Minibinder substitutions against a Cyanophyceae lysozyme

The target is lysozyme from Cyanophyceae: MNNRTSYTIKSGDTLSEIAQRYLGTANRWQEITKDTGECFTENEARRLQIGQVVYLPSENHIKASNNHNQKISDNGLKFIADHEGMILHLYNDPANHATIGVGHLVHHGPIDGSESEEFKRGITKERAMEILRDDVKQAEKTVKKLVKVPLNQNQFDALVSFVFNIGETQFASSTLLAKLNNQDYNSVPSELNRWVHGSGKKLPGLINRRRDEGNLFQSKN

The starting binder is: MTLFEKAYRYVLENYSDEEIREFAREELEGYRERRAAGLGEENEEQEYLTFRRQLRDVYRYLQQ

Co-folded model of the target and the binder:
Amino acid sequence: MNNRTSYTIKSGDTLSEIAQRYLGTANRWQEITKDTGECFTENEARRLQIGQVVYLPSENHIKASNNHNQKISDNGLKFIADHEGMILHLYNDPANHATIGVGHLVHHGPIDGSESEEFKRGITKERAMEILRDDVKQAEKTVKKLVKVPLNQNQFDALVSFVFNIGETQFASSTLLAKLNNQDYNSVPSELNRWVHGSGKKLPGLINRRRDEGNLFQSKN
Amino acid sequence: MTLFEKAYRYVLENYSDEEIREFAREELEGYRERRAAGLGEENEEQEYLTFRRQLRDVYRYLQQ
């Protein structure tokens, strides 16, 4: 099945310009391939000939390739921790479950002495961040699975923060996702700002978080 | 009783603030509707983790 779009090199073309025009950013020139499926070296990219055929990733292949290996950055993890809060000792959360770090569930039910000796002694900020990196993996999977358009690192981090907060089910059915998957990146900050309450109250903390997520989504690398 | 339902029950039984109880009831209703429709997280723990984070946001607001 041919899932690649061919492009015939014209006078003055560079792979960077082609990537900017058709793939959204010049940095993606390395995803443009020869007919063999191999990427161009820098020397080959400098020596394009008029009439040479190159291949752009398909829309489906581009989506998978661009999102496949994304992980939240350290900046993105800090962003989540700042909004979620961090407590370095065991405590019972408002639903009476043993918790530590950045809202990490230790076990259901209250602290009962079954917890690890590490957690009983308390943890470092670095350890809380390690645990958070593991805890965000499901939100990362959700963003990678459901977003079908390319994301830069800041866009990815912002959406992971959002999904971590609202969950996969509501993200999957959101107007935000539908617009983003229709390549409407510019609507994402305003769509985020709609998610400021559960079922009846606007929460100032959520208003601030959605604004900050929108700013992160819009920020340049 | 699921972990999710245990958490809602705890809130309903142990908090006197009607706004936090109303939030918990609405979230339980939404959870049940999603499950009945075959929607929602494959692992109920993920649904609970999301609820937990939202409950904390509501709790912090109400404690200001």

All structures and outcomes here are computational predictions, judged at the binding interface rather than measured.

1. Q: Binder Arg52, in helix 3, forms a salt bridge with target Asp93, lies against Leu105 and hydrogen-bonds to the Gly103 backbone. Does Arg52 to Thr strengthen or weaken the complex? A: It greatly weakens the predicted complex, and the mutant cannot be placed reliably. Threonine probably lacks the reach and charge these contacts need. The starting binder remains the template, the best design so far, on which each mutant is built.

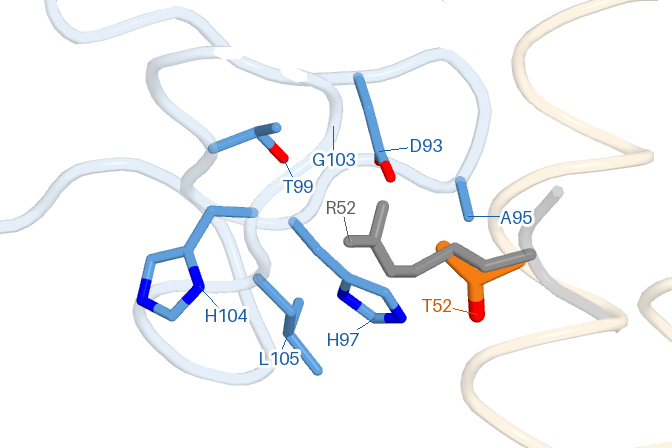
Arg52 to Thr near target Asp93, Gly103 and Leu105, with the old side chain gray, the new one orange and target residues blue. Throughout, dashed lines are the polar contacts of just the one model drawn; the description keeps to bonds found in a majority of the models.

2. Q: Binder Glu27 has no stable partner, Glu41 hydrogen-bonds to the backbone of target Glu168, and Arg52 pairs with target Asp93. Do Glu27 to Asp, Glu41 to Asp and Arg52 to Val improve binding over the template? A: No, predicted binding declines sharply, with no dependable bound arrangement. Losing the arginine is a likely cause, though the shorter acids may contribute.

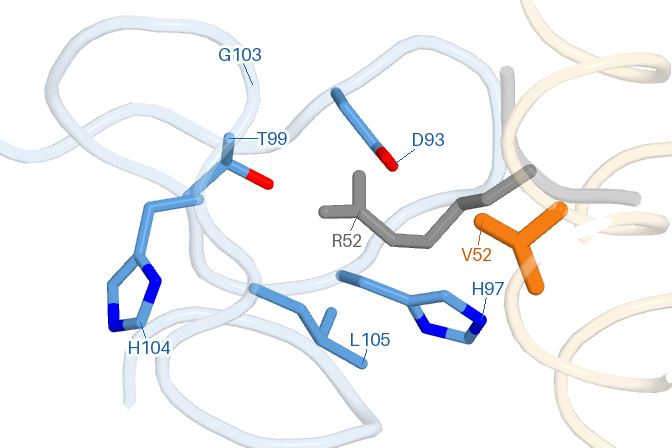
Arg52 to Val near target Asp93, Gly103 and Leu105.

3. Q: Binder Leu3 rests on target His108, while Val58 grazes target Leu203. Do Leu3 to Glu and Val58 to Phe help or hurt? A: They hurt predicted binding badly, leaving the binder's position uncertain. Either charge at a packing site or extra bulk on helix 3 could be responsible.

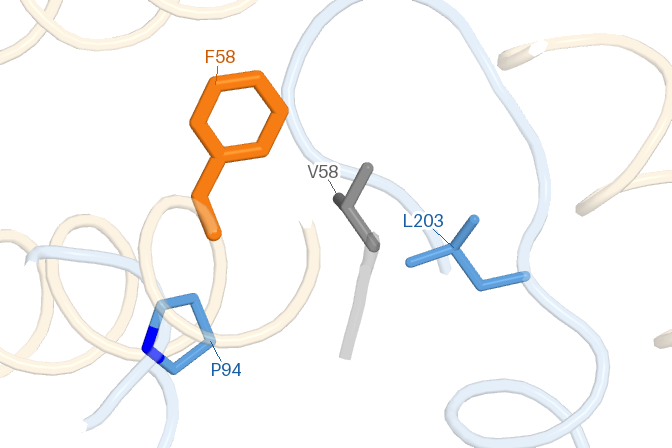
Val58 to Phe, overlaid on the template's pose, with target Pro94 and Leu203.

4. Q: Binder Tyr61, near the end of helix 3, lies against target Leu203 and Pro204. Does Tyr61 to Glu make the binder stickier? A: Yes, it is predicted to be stickier. Glutamate still touches Leu203 and adds a hydrogen bond to the backbone of target Gly205, which may compensate for the missing ring. This mutant becomes the template.

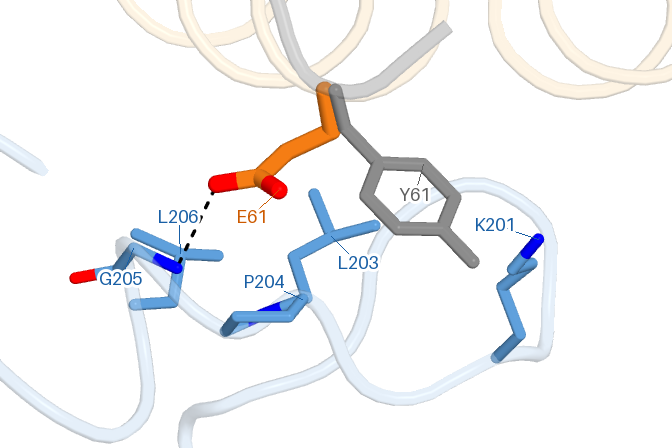
Tyr61 to Glu beside target Leu203, Pro204 and Gly205.

5. Q: Binder Glu19 forms a salt bridge with target Lys201 and a backbone hydrogen bond to Ser199, while binder Leu49 meets target Leu105. Do Glu19 to Asp and Leu49 to Ile strengthen or weaken the complex? A: They greatly strengthen the modelled complex. Asp19 keeps the salt bridge, Ile49 only brushes Leu105, and binder Glu45 gains a hydrogen bond to target His108. These small shifts do not clearly explain so large a gain. Both substitutions enter the template.

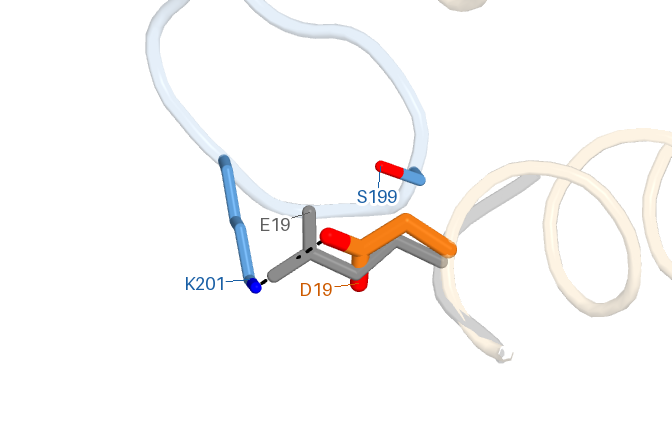
Glu19 to Asp with target Ser199 and Lys201.

6. Q: Binder Phe23, in helix 2, sits against target Ser199. Does Phe23 to Tyr improve on the template's binding? A: No, computed binding declines steeply. The ring still meets Ser199, but binder Asp19 loses its packing against target Lys201. A larger side chain may disturb how helix 2 meets this target loop.

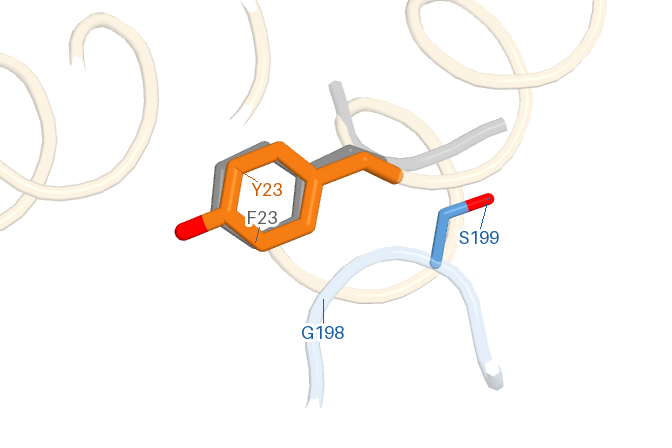
Phe23 to Tyr beside target Gly198 and Ser199.

7. Q: Binder Asp19 pairs with target Lys201, Thr50 touches target Ile166 and Gly167, and Glu61 contacts target Leu203, Pro204 and Gly205. Do Asp19 to Glu, Thr50 to Val and Glu61 to Tyr help or hurt? A: They help predicted binding. Glu19 regains its backbone bond to target Ser199 but lacks the salt bridge, and Tyr61 keeps the packing without the Gly205 bond. Val50 keeps threonine's neighbours, and its methyl in place of a hydroxyl may better suit nonpolar Ile166, though its effect is not isolated. All three carry forward.

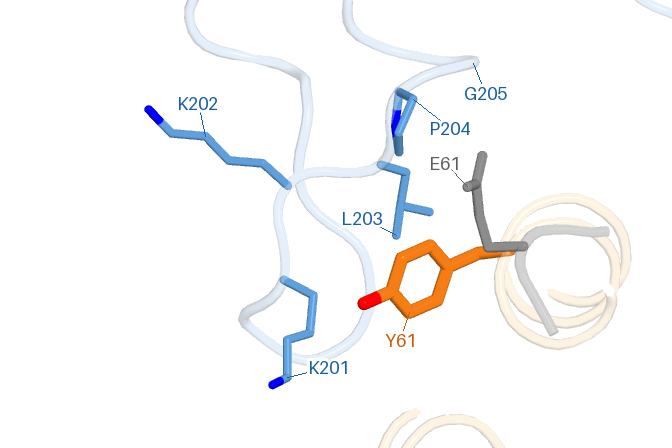
Glu61 to Tyr beside target Leu203, Pro204 and Gly205.

8. Q: Binder Arg56 forms a salt bridge with target Glu84, touches Pro94 and lies near the target's positively charged Arg209. Does Arg56 to Ile make the binder stickier? A: No, it is far less sticky in the prediction. Isoleucine meets target Asp93 and Pro94, while binder Tyr15 loses its hydrogen bond to Pro94. The salt bridge seems to outweigh any repulsion from Arg209.

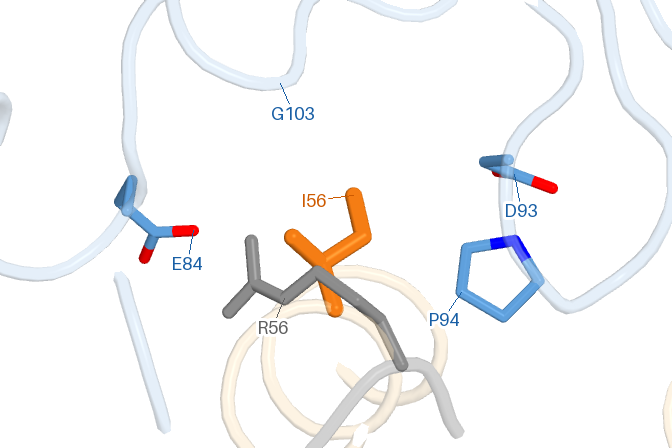
Arg56 to Ile among target Glu84, Asp93 and Pro94.

9. Q: Binder Gln46 touches target Gln138, and Tyr48 both leans on and hydrogen-bonds to target His97. Do Gln46 to Glu and Tyr48 to Phe strengthen or weaken the complex? A: They weaken the predicted complex considerably. Glu46 shifts to target Gly167 and the Glu168 backbone, while Phe48 rests against target His97 and His108. Losing the tyrosine's hydrogen bond may matter, but so may the new charge.

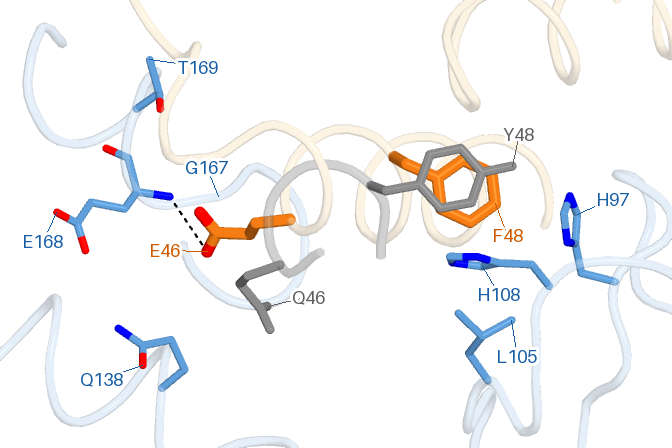
Tyr48 to Phe and Gln46 to Glu with target His97, His108, Gln138 and Glu168.

10. Q: Binder Leu55, in helix 3, touches target Ala95. Compared with the template, does Leu55 to Trp improve binding? A: No, expected binding falls sharply, and no trustworthy placement emerges. The indole ring is probably too large for this close approach.

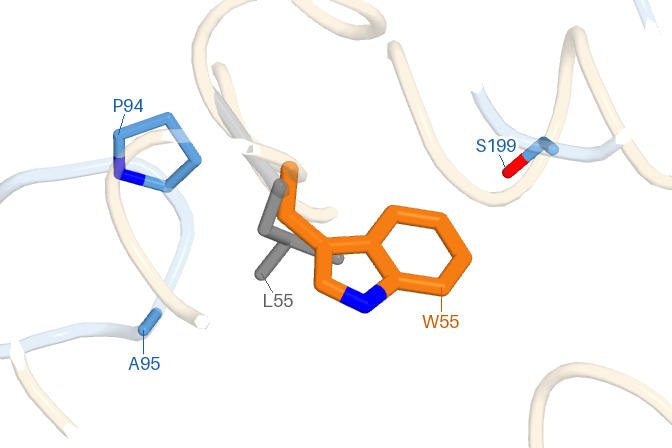
Leu55 to Trp with target Pro94, Ala95 and Ser199.

11. Q: Binder Asn43, in a loop, has no lasting target contact, and Ile49 rests on target Leu105. Do Asn43 to Asp and Ile49 to Tyr help or hurt? A: They hurt modelled binding severely. Asp43 grazes target Gln138 and Tyr49 still meets Leu105, so the contacts leave the loss unexplained.

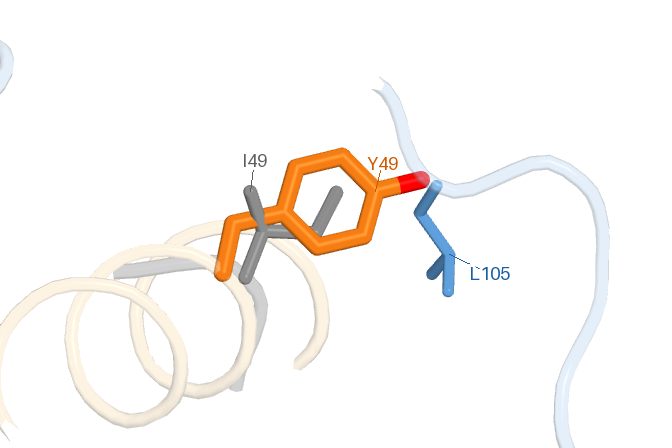
Ile49 to Tyr beside target Leu105.

12. Q: Binder Tyr15 and Gln54 hydrogen-bond to the backbones of target Pro94 and Asn165 respectively, and Arg56 pairs with target Glu84. Do Tyr15 to Ile, Gln54 to Phe and Arg56 to Tyr make the binder stickier? A: No, it is predicted to be much less sticky, with no reliable bound position. Removing three polar interactions together probably costs too much.

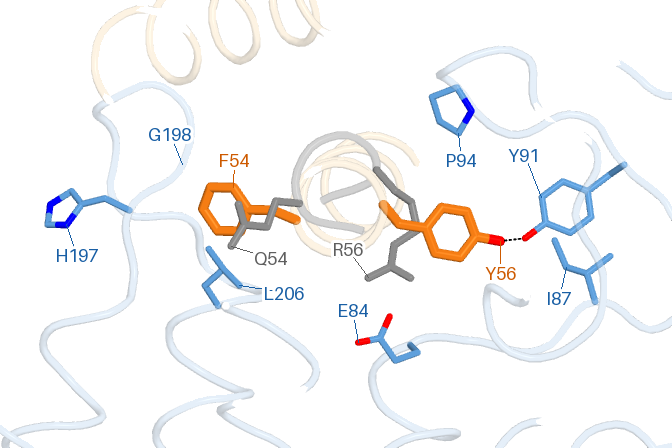
Arg56 to Tyr and Gln54 to Phe with target Glu84, Tyr91, Pro94 and His197.

13. Q: Binder Glu19 contacts target Ser199 and Lys201, and Arg60 hydrogen-bonds to the backbone of target Glu84. Do Glu19 to Val and Arg60 to Glu strengthen or weaken the complex? A: They do neither in the prediction, so the template stays. Val19 only skims the target loop and Glu60 has no stable partner, but binder Glu22 and Glu26 settle against Ser199. The lost contacts may be minor, or offset by these new ones.

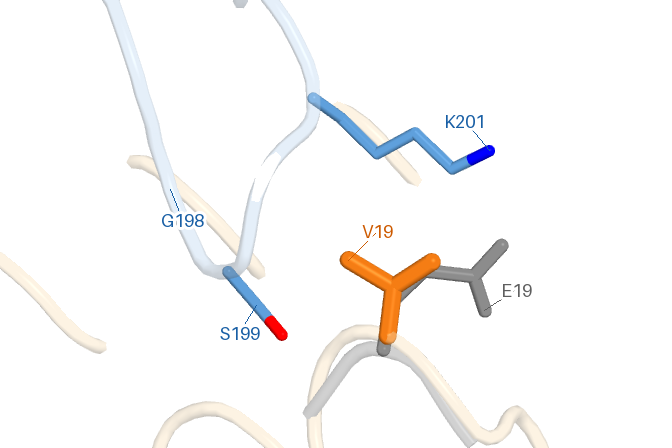
Glu19 to Val with target Gly198, Ser199 and Lys201.

14. Q: Binder Tyr15, in a loop, hydrogen-bonds to the backbone of target Pro94. Does Tyr15 to His improve binding? A: No, predicted binding declines greatly. Histidine keeps the bond, but binder Ile49, Arg52 and Arg56 lose contacts with target Leu105, Gly103 and Pro94 respectively. The shorter side chain may shift how helix 3 is seated.

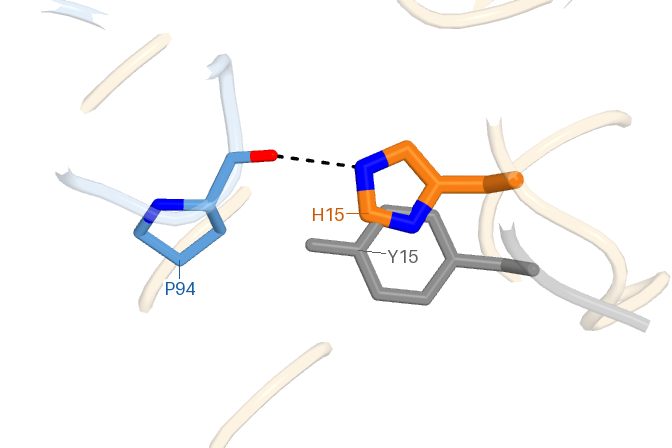
Tyr15 to His beside target Pro94.

15. Q: Binder Glu26 brushes target Ser199, and Tyr48 engages target His97. Do Glu26 to Tyr and Tyr48 to Thr help or hurt? A: They hurt computed binding badly. Neither new residue holds a target contact, and binder Arg52 and Gln54 lose their hydrogen bonds to the target backbone. Threonine is probably too short to reach His97, though Tyr26 may share the blame.

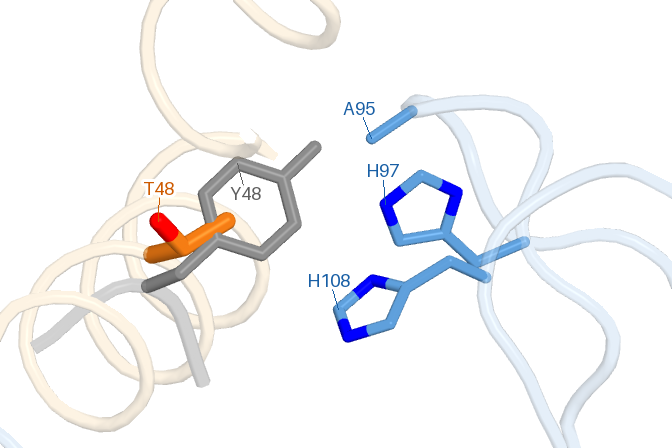
Tyr48 to Thr with target Ala95, His97 and His108.

16. Q: Binder Tyr15 bonds to target Pro94, and Tyr61 lies on target Leu203 and Pro204. Do Tyr15 to Trp and Tyr61 to Arg make the binder stickier? A: No, it is modelled as far less sticky, and its placement is uncertain. Tryptophan may fit poorly beside Pro94, or arginine may be unwelcome near target Lys201 and Lys202.

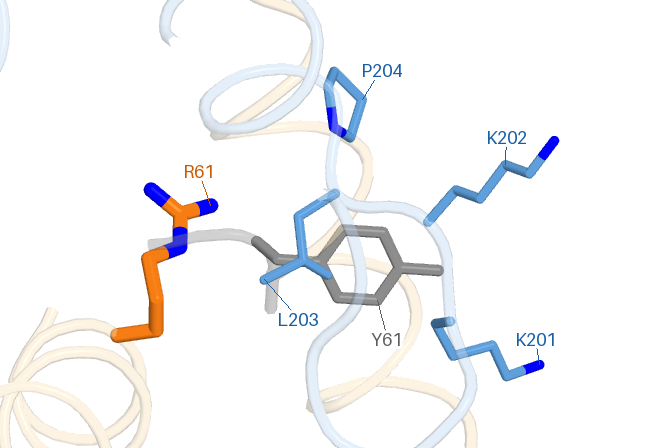
Tyr61 to Arg, overlaid on the template's pose, with target Lys201, Lys202, Leu203 and Pro204.

17. Q: Binder Phe23 lightly touches target Ser199, while binder Leu28 and Glu41 have no consistent target contact. Do Phe23 to Trp, Leu28 to Tyr and Glu41 to Ala strengthen or weaken the complex? A: They greatly weaken the predicted complex. Of the three, only Trp23 meets the target, at Gly198 and Ser199, while binder Glu45 and Ile49 lose their hold on target His108 and Leu105. As with Tyr23, added bulk may displace the binder, but the other substitutions could contribute.

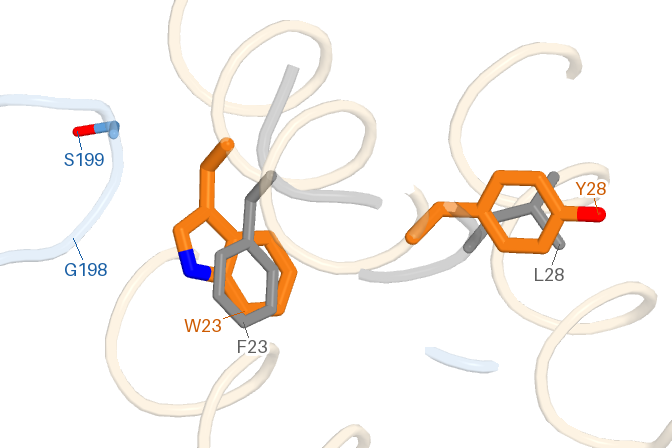
Phe23 to Trp and Leu28 to Tyr with target Gly198 and Ser199.

The best design overall is mutant 7: MTLFEKAYRYVLENYSDEEIREFAREELEGYRERRAAGLGEENEEQEYIVFRRQLRDVYRYLQQ

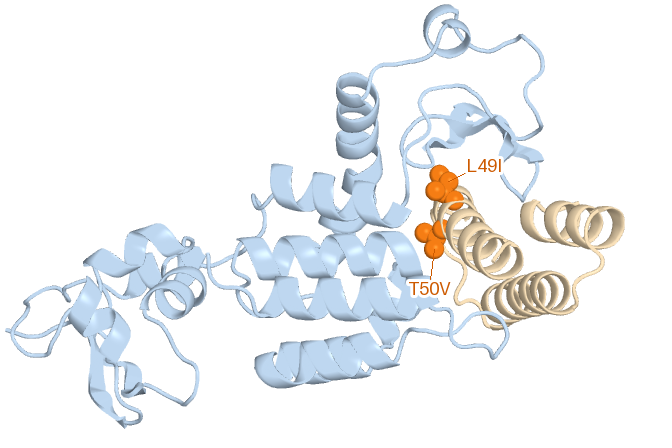
The final complex, with the target pale blue, the binder pale orange and side chains that differ from the start as orange spheres.

This design differs from the start only by Leu49 to Ile and Thr50 to Val, which together give far better predicted binding.

The predictions favor an interface carried by binder helix 3. It needs compact, branched nonpolar residues at 49 and 50, facing target Leu105 and Ile166, and arginines at 52 and 56 to reach target Asp93 and Glu84. They also favor keeping binder Tyr15 and Leu55 against target Pro94 and Ala95 and, less certainly, Tyr48 against target His97. Binder Arg53, Gln54 and Asp57 supply hydrogen bonds to target Phe164 and Asn165, although none is tested alone. Binder positions 19, 60 and 61 appear to allow some variation.

The predictions argue against replacing binder Arg52, Arg56 or Tyr15, and against larger side chains at 23 and 55. Even a substitution that keeps its own contact can cost others across the interface.